Q: The target is a DUF2283 domain-containing protein from Peribacillus: MDKQVTYDNEAEMGYIYLAEPYKYKISNTDELPQNNDIMLDFGNDLPIIGIELAGDTAIKVKHLVDTVHIFKKEITADHELFYSFRLNDKSVKQSVTHPDTAKIVFLFSDADCLDFIGIDIYETKSYDESFLIGR

The starting design is a 69-residue minibinder: NWLKPLIQNYQQPERVEKLIARLQGVIDKKRAEIEAAGGDEEAVAELEEKIAYLQDIIEAAEERLAELQ

In silico complex, binder last:
């Protein structure tokens, strides 16, 4: 079974896959403007294929190593479907996007975007529900 | 090891170069730890094994970089 979250103690790096690992070619990469510990790997047919985490941000996902189906299906008040991932129960204080992928939102518990706590994916048609959620 | 398959999926030399630089920085920290170990042979051997692990990943990244150029 393909893993969704990986972490390497020696490399001090983590990775979150939003699609089946290695299925899509990474066409471009860029840092999240508000937190350069978060590197986004873009695809041609998928907005974000995966997310590399470094430093203190990578440590936050260490407890999820080798897990699968970390997202859950949610619905907005306007009946719009989205996929939601949360590291913990902390309140969202700041949400940001990369300008090229406005429908994928990175969530932080602090105004300075240092405490990464989750991801909301509103571009659900691009992503495989069975990979993200397991249904 | 998930880093080696991930390296093969990168299409941009610059992305591979950033990964190599990050891993080199981690190796540099471990080399400083070896200098600080004060002759503790067991600690040094453990750190050298970790450096070899990281060097093996860097070698895969350098091979990928050459393919992309």
């Amino acid at each position: 079974m393909d893993k969704q979250v990986t972490y390497d103690n020696e490399a001090e790096m983590g990775y979150i896959y939003l699609a089946e690992p290695y299925k899509y070619k990474i066409s471009n990469t860029d840092e999240l403007p508000q937190n350069n510990d978060i590197m986004l790997d873009f695809g041609n047919d998928l907005p974000i294929i995966g997310i590399e985490l470094a430093g203190d941000t990578a440590i936050k996902v260490k407890h999820l190593v080798d897990t699968v189906h970390i997202f859950k299906k949610e619905i907005t008040a306007d009946h719009e479907l989205f996929y939601s991932f949360r590291l913990n129960d902390k309140s969202v204080k700041q949400s940001v996007t990369h300008p090229d992928t406005a429908k994928i939102v990175f969530l932080f518990s602090d105004a300075d975007c240092l405490d990464f706590i989750g991801i909301d994916i509103y571009e659900t048609k691009s992503y495989d529900e069975s990979f993200l959620i397991g249904r | 090891n998930w880093l080696k398959p991930l390296i093969q999926n990168y299409q941009q030399p610059e992305r591979v170069e950033k990964l190599i630089a990050r891993l080199q920085g981690v190796i540099d920290k471990k080399r400083a730890e070896i200098e600080a170990a004060g002759g503790d042979e067991e600690a040094v051997a453990e750190l050298e094994e970790k450096i070899a692990y990281l060097q093996d990943i860097i070698e895969a990244a350098e091979e990928r970089l050459a393919e992309l150029q």

Where do they meet?

A: The binder's three helices and a loop lie against target strands and neighbouring loops. There the target offers hydrophobic and aromatic side chains, including M13, Y15, Y22 and I26, and acidic ones, including D8, E10, E12, D41 and E52. Nothing here is measured; structures and outcomes alike are computed predictions.

Q: What does V to I at position 16 of the binder do?

A: This valine, in helix 2, has no lasting contact with the target. The mutant is predicted to bind about as well as the parent, meaning the best design so far, which only an improvement replaces. Isoleucine also stays off the target, and its extra carbon seems tolerated.

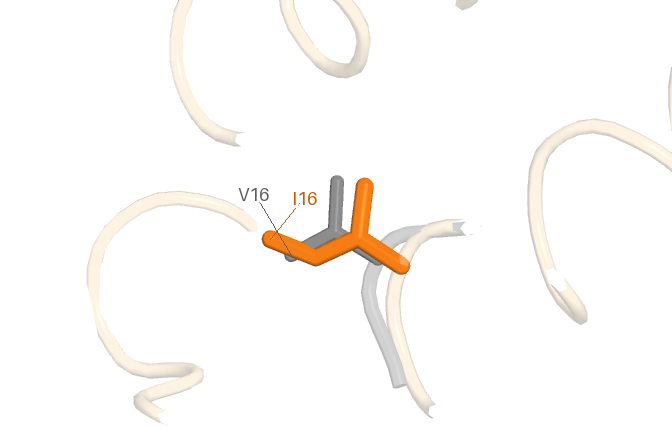
V to I at position 16, old side chain gray and new orange, with no target residue (blue in close-ups) near enough to draw. Only one of the repeated predictions is pictured each time, with dashes for its possible hydrogen bonds; the description keeps to bonds found in a majority of the models.

Q: And W to S at position 2?

A: The tryptophan, in helix 1, covers target T6, Y7, D8, M13, G14 and Y15, and its backbone hydrogen-bonds to Y22. Predicted binding hardly changes. Serine touches only target T6, and the contacts don't explain why so much can be spared.

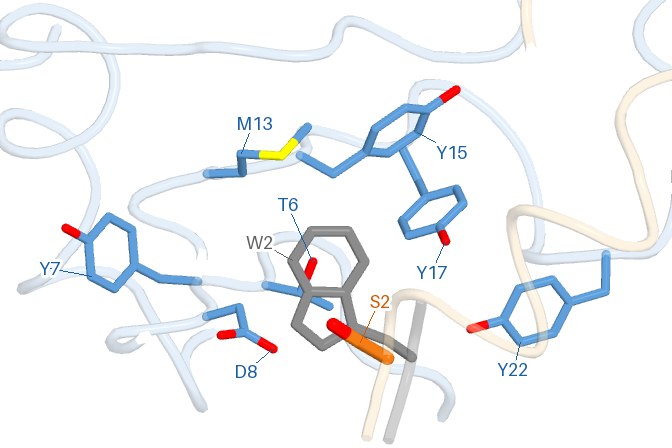
W to S at position 2, with target T6, D8, M13 and Y15.

Q: What about N to I at position 9?

A: This helix 1 asparagine touches target I26 and hydrogen-bonds to the backbone of Y24. The prediction stays level. Isoleucine rests on target Y22 and I26, with a backbone-to-backbone hydrogen bond to I26, perhaps an even trade.

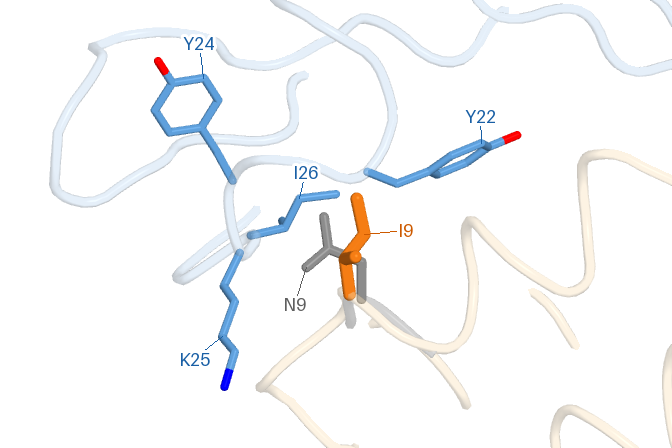
N to I at position 9, with target Y22, Y24 and I26.

Q: L to V at position 3?

A: From helix 1, the leucine reaches target D8 and M13. The mutant is predicted to bind much like the parent. The shorter valine keeps only target M13, which may be the more useful partner for a nonpolar side chain.

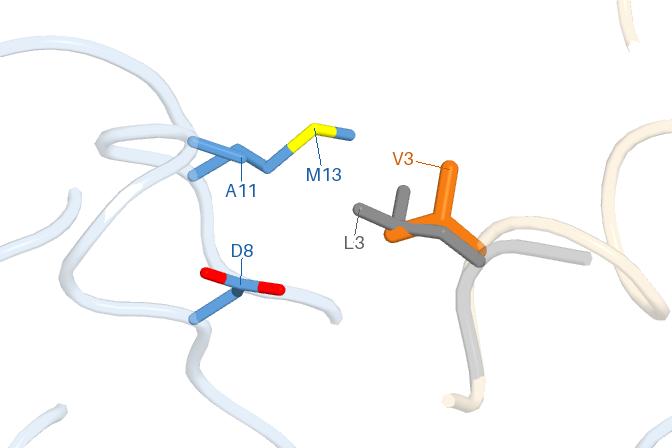
L to V at position 3, with target D8, A11 and M13.

Q: How does K to L at position 50 fare?

A: The lysine, in helix 3, lies against target E10. This mutant is predicted to bind worse. Leucine still touches that glutamate, so the likely cost is the loss of positive charge beside an acidic loop.

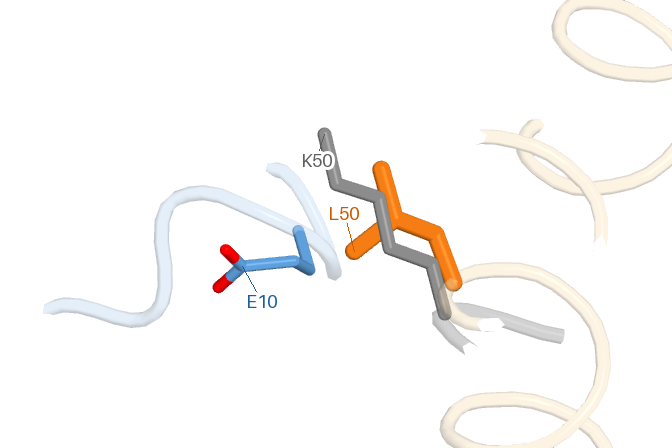
K to L at position 50, with target E10.

Q: Q to M at position 12?

A: This loop glutamine touches and hydrogen-bonds to target N28. Modelled binding is about the same. Methionine gives up the bond but lies along target S27 and N28, while binder K50 gains a salt bridge to target E10, possibly compensating.

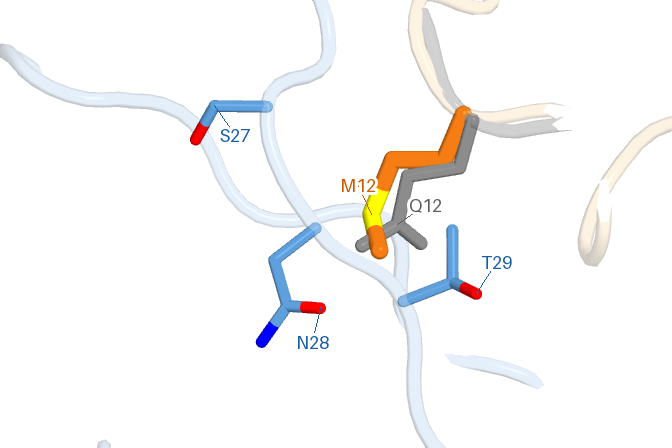
Q to M at position 12, with target S27, N28 and T29.

Q: What happens with L to E at position 6?

A: The leucine, in helix 1, sits on target Y15. No real change in binding is predicted. Glutamate instead meets target Y22 and hydrogen-bonds to it, while binder W2 and P5 lose their contacts with that tyrosine. Gains and losses may cancel.

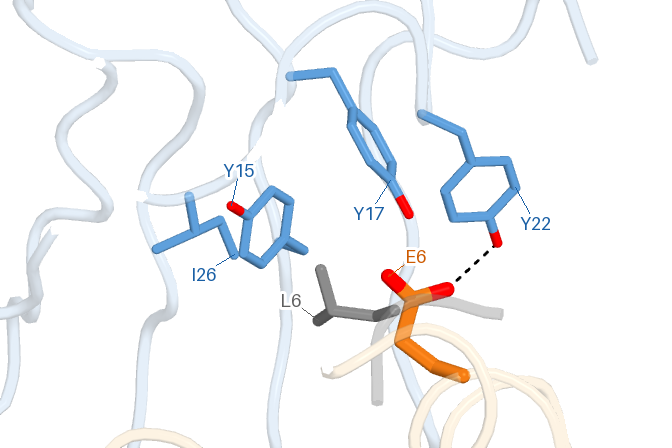
L to E at position 6, with target Y15, Y17 and Y22.

Q: And P to G at position 5 with L to I at position 54?

A: The helix 1 proline touches target Y22, and the helix 3 leucine touches target E10 and A11. The pair is predicted to bind about as well as the parent. Glycine only grazes target Y22 and isoleucine keeps just E10, suggesting the lost packing matters little here.

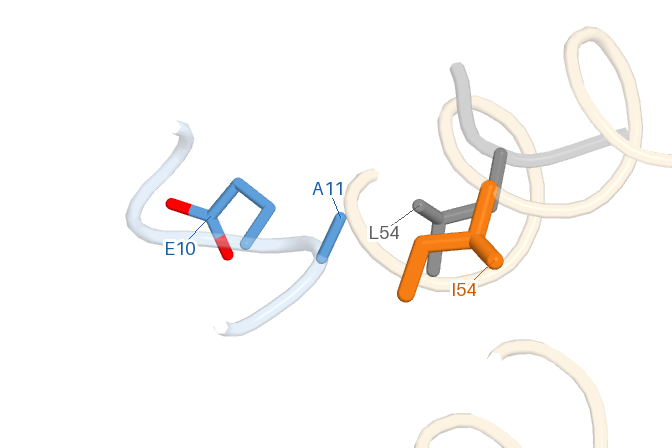
L to I at position 54, with target E10 and A11.

Q: What of Q to L at position 12, V to K at position 26 and Y to H at position 53 together?

A: The glutamine bonds to target N28, the helix 2 valine touches target E12, and the helix 3 tyrosine lies on target D8 and E10, hydrogen-bonding to D8. Worse binding is predicted. Leucine just brushes target S27, lysine moves to M13, and histidine keeps the tyrosine's contacts. Binder L19 loses target M13, which might contribute, but no single edit can be blamed.

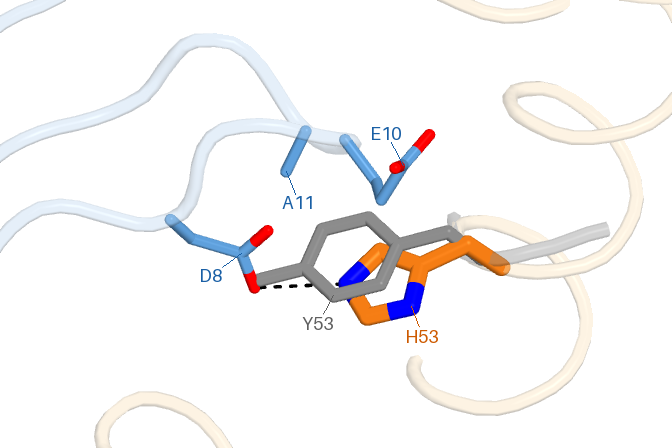
Y to H at position 53, the old binder overlaid on the new pose, with target D8, E10 and A11.

Q: Y to W at position 10?

A: This loop tyrosine leans on target I26. The mutant is predicted to bind better and becomes the parent. Tryptophan keeps that contact and hydrogen-bonds to target D41, though the gain may owe more to a more hydrophobic ring than to the bond.

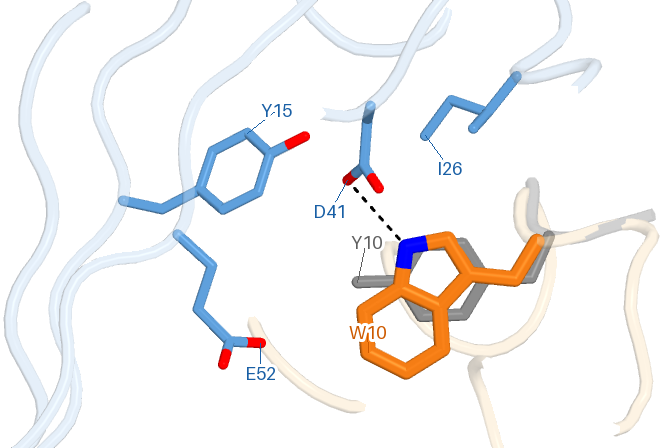
Y to W at position 10, with target Y15, I26, D41 and E52.

Q: How about N to Q at position 9 with L to F at position 19?

A: The asparagine meets target I26 and the Y24 backbone; the leucine, in helix 2, touches target M13. Predicted binding is better, and both edits carry forward. Glutamine adds hydrogen bonds to target Y17 and the backbones of Y22 and I26, while phenylalanine stays on M13. Longer reach could help, as could an aromatic ring against methionine, but their effects can't be separated.

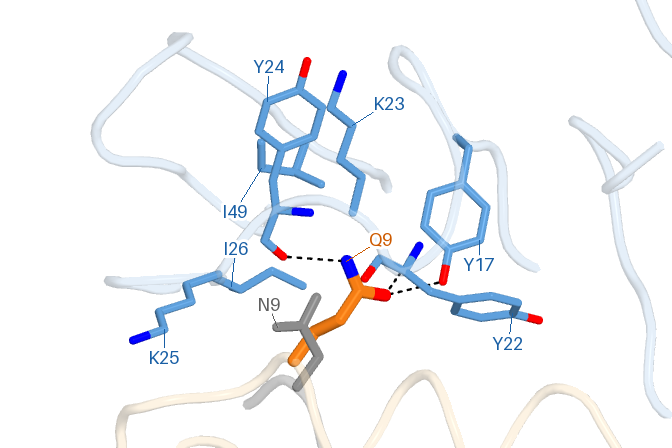
N to Q at position 9, with target Y17, Y22, Y24 and I26.

Q: W to F at position 10?

A: The tryptophan touches target I26 and bonds to D41. With phenylalanine the design is predicted to bind better, making it the new parent. The ring keeps target I26 without the hydrogen bond, so that bond looks dispensable, and a smaller nonpolar ring may fit this parent more easily.

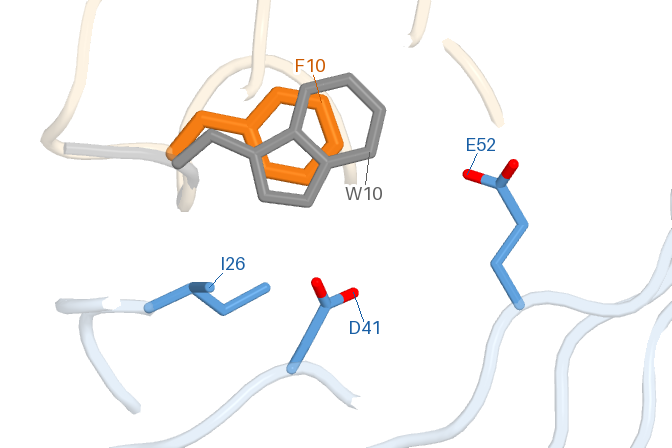
W to F at position 10, with target I26, D41 and E52.

Q: What does L to E at position 6 do in this parent?

A: The leucine still sits on target Y15. Here the mutant is predicted to bind worse. Glutamate hydrogen-bonds to target Y17, and binder Q9 loses its hold on that residue. Competition with Q9, absent before, may explain why a once neutral edit now costs something.

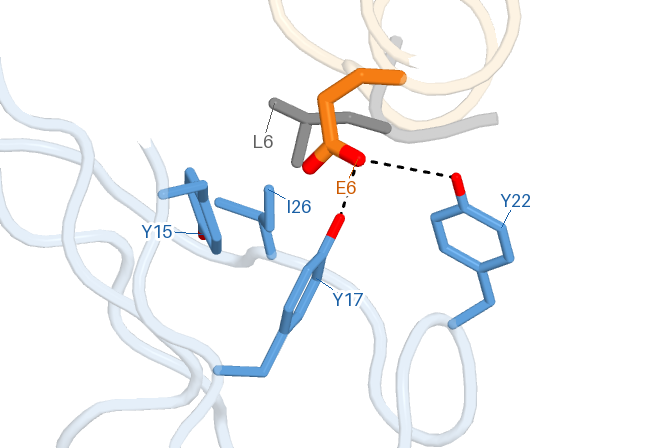
L to E at position 6, with target Y15, Y17, Y22 and I26.

Q: R to H at position 22?

A: This helix 2 arginine lies on target M13 and A54 and forms a salt bridge with E52. Predicted binding holds steady. Histidine keeps target M13 and hydrogen-bonds to the backbone of A11 and E12, plausibly offsetting the lost bridge.

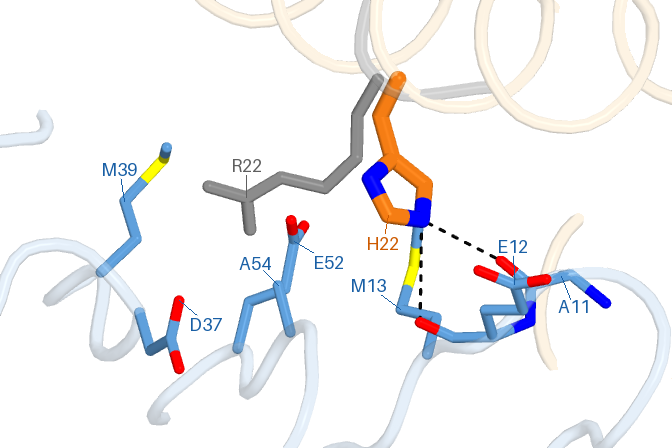
R to H at position 22, with target A11, E12, M13, E52 and A54.

Q: And P to E at position 5, F to W at position 10 and R to W at position 22 together?

A: On the target, the proline touches Y22, the phenylalanine I26, and the arginine M13, A54 and E52. The mutant is predicted to bind better, and all three edits are kept. Binder E5 stays on target Y22, and binder W10 now hydrogen-bonds to target E52. Binder W22 spreads over target M13, A54 and G55 and bonds to the A11 backbone. The tryptophans may cooperate, one taking over the arginine's acidic partner, but the credit belongs to the set.

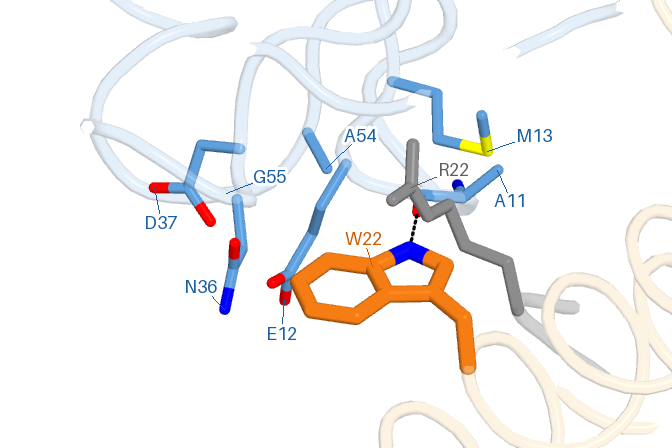
R to W at position 22, with target A11, M13, A54 and G55.

Q: V to A at position 16?

A: The valine still makes no steady target contact. The mutant is predicted to bind far worse. Alanine makes none either, but binder W10 loses target E52. Since isoleucine is tolerated earlier, bulk here probably supports the binder's own packing and positions its loop.

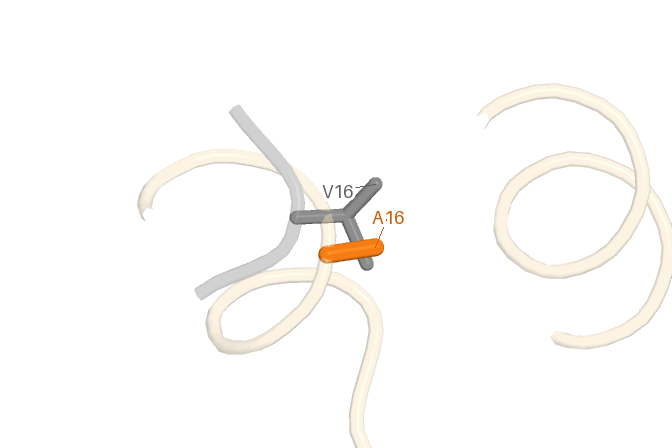
V to A at position 16, with no target residue near enough to draw.

Q: What about W to M at position 22?

A: The tryptophan covers target M13, A54 and G55 and bonds to the A11 backbone. Binding is predicted to be worse. Methionine retains only target M13, suggesting that the broad ring and its hydrogen bond matter in this parent.

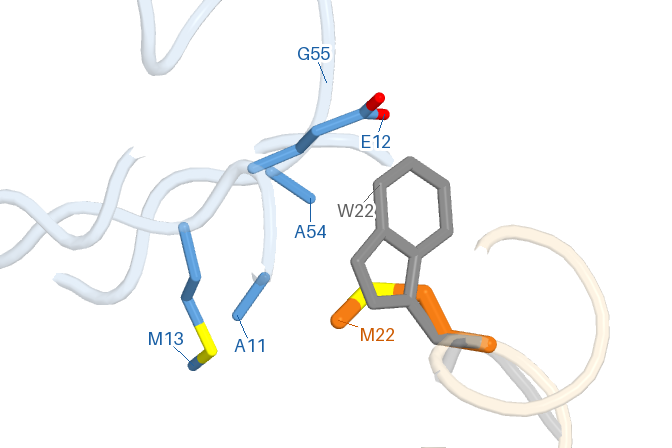
W to M at position 22, with target A11, M13, A54 and G55.

Q: E to D at position 5?

A: The glutamate rests against target Y22. The mutant is predicted to bind about equally well, so the parent stands. Aspartate keeps the contact and adds a hydrogen bond to that tyrosine, apparently for little net gain.

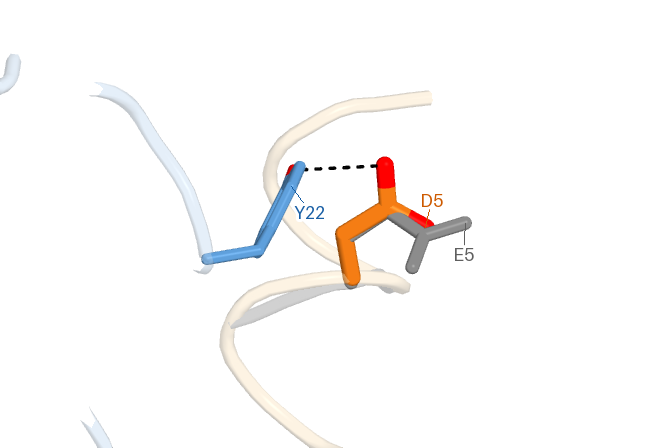
E to D at position 5, with target Y22.

Q: Which design comes out best?

A: The one with E5, Q9, W10, F19 and W22, predicted to bind far better than the start: NWLKELIQQWQQPERVEKFIAWLQGVIDKKRAEIEAAGGDEEAVAELEEKIAYLQDIIEAAEERLAELQ

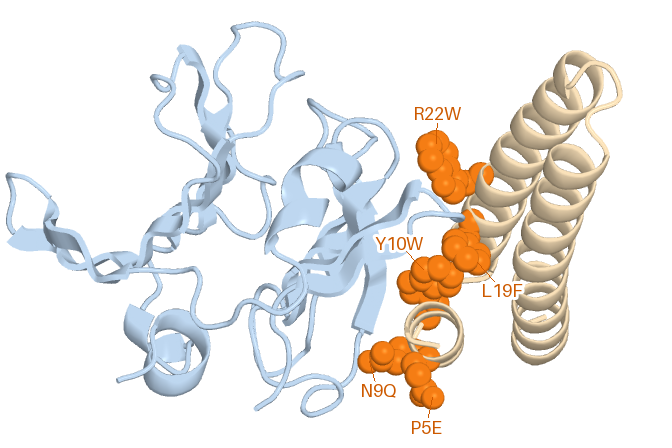
The whole final complex, target pale blue and binder pale orange, with side chains that differ from the start as orange spheres.

Q: So what does this target want from a binder?

A: The predictions favor aromatic packing around target M13, supplied by binder F19 and W22, though only W22 has support from a single edit. They favor tryptophan or phenylalanine at binder position 10, apparently depending on its neighbours, with L6 on target Y15 and Q9 against target Y22 and I26. Binder R15, K18, K29, K30 and K50 set positive charges against the target's acids. Position 16 needs valine or similar bulk despite lying off the interface, whereas positions 2, 3 and 5 tolerate the substitutions tried.

They argue against shrinking position 16, replacing W22 with methionine, putting leucine at position 50, or placing glutamate at position 6 alongside Q9.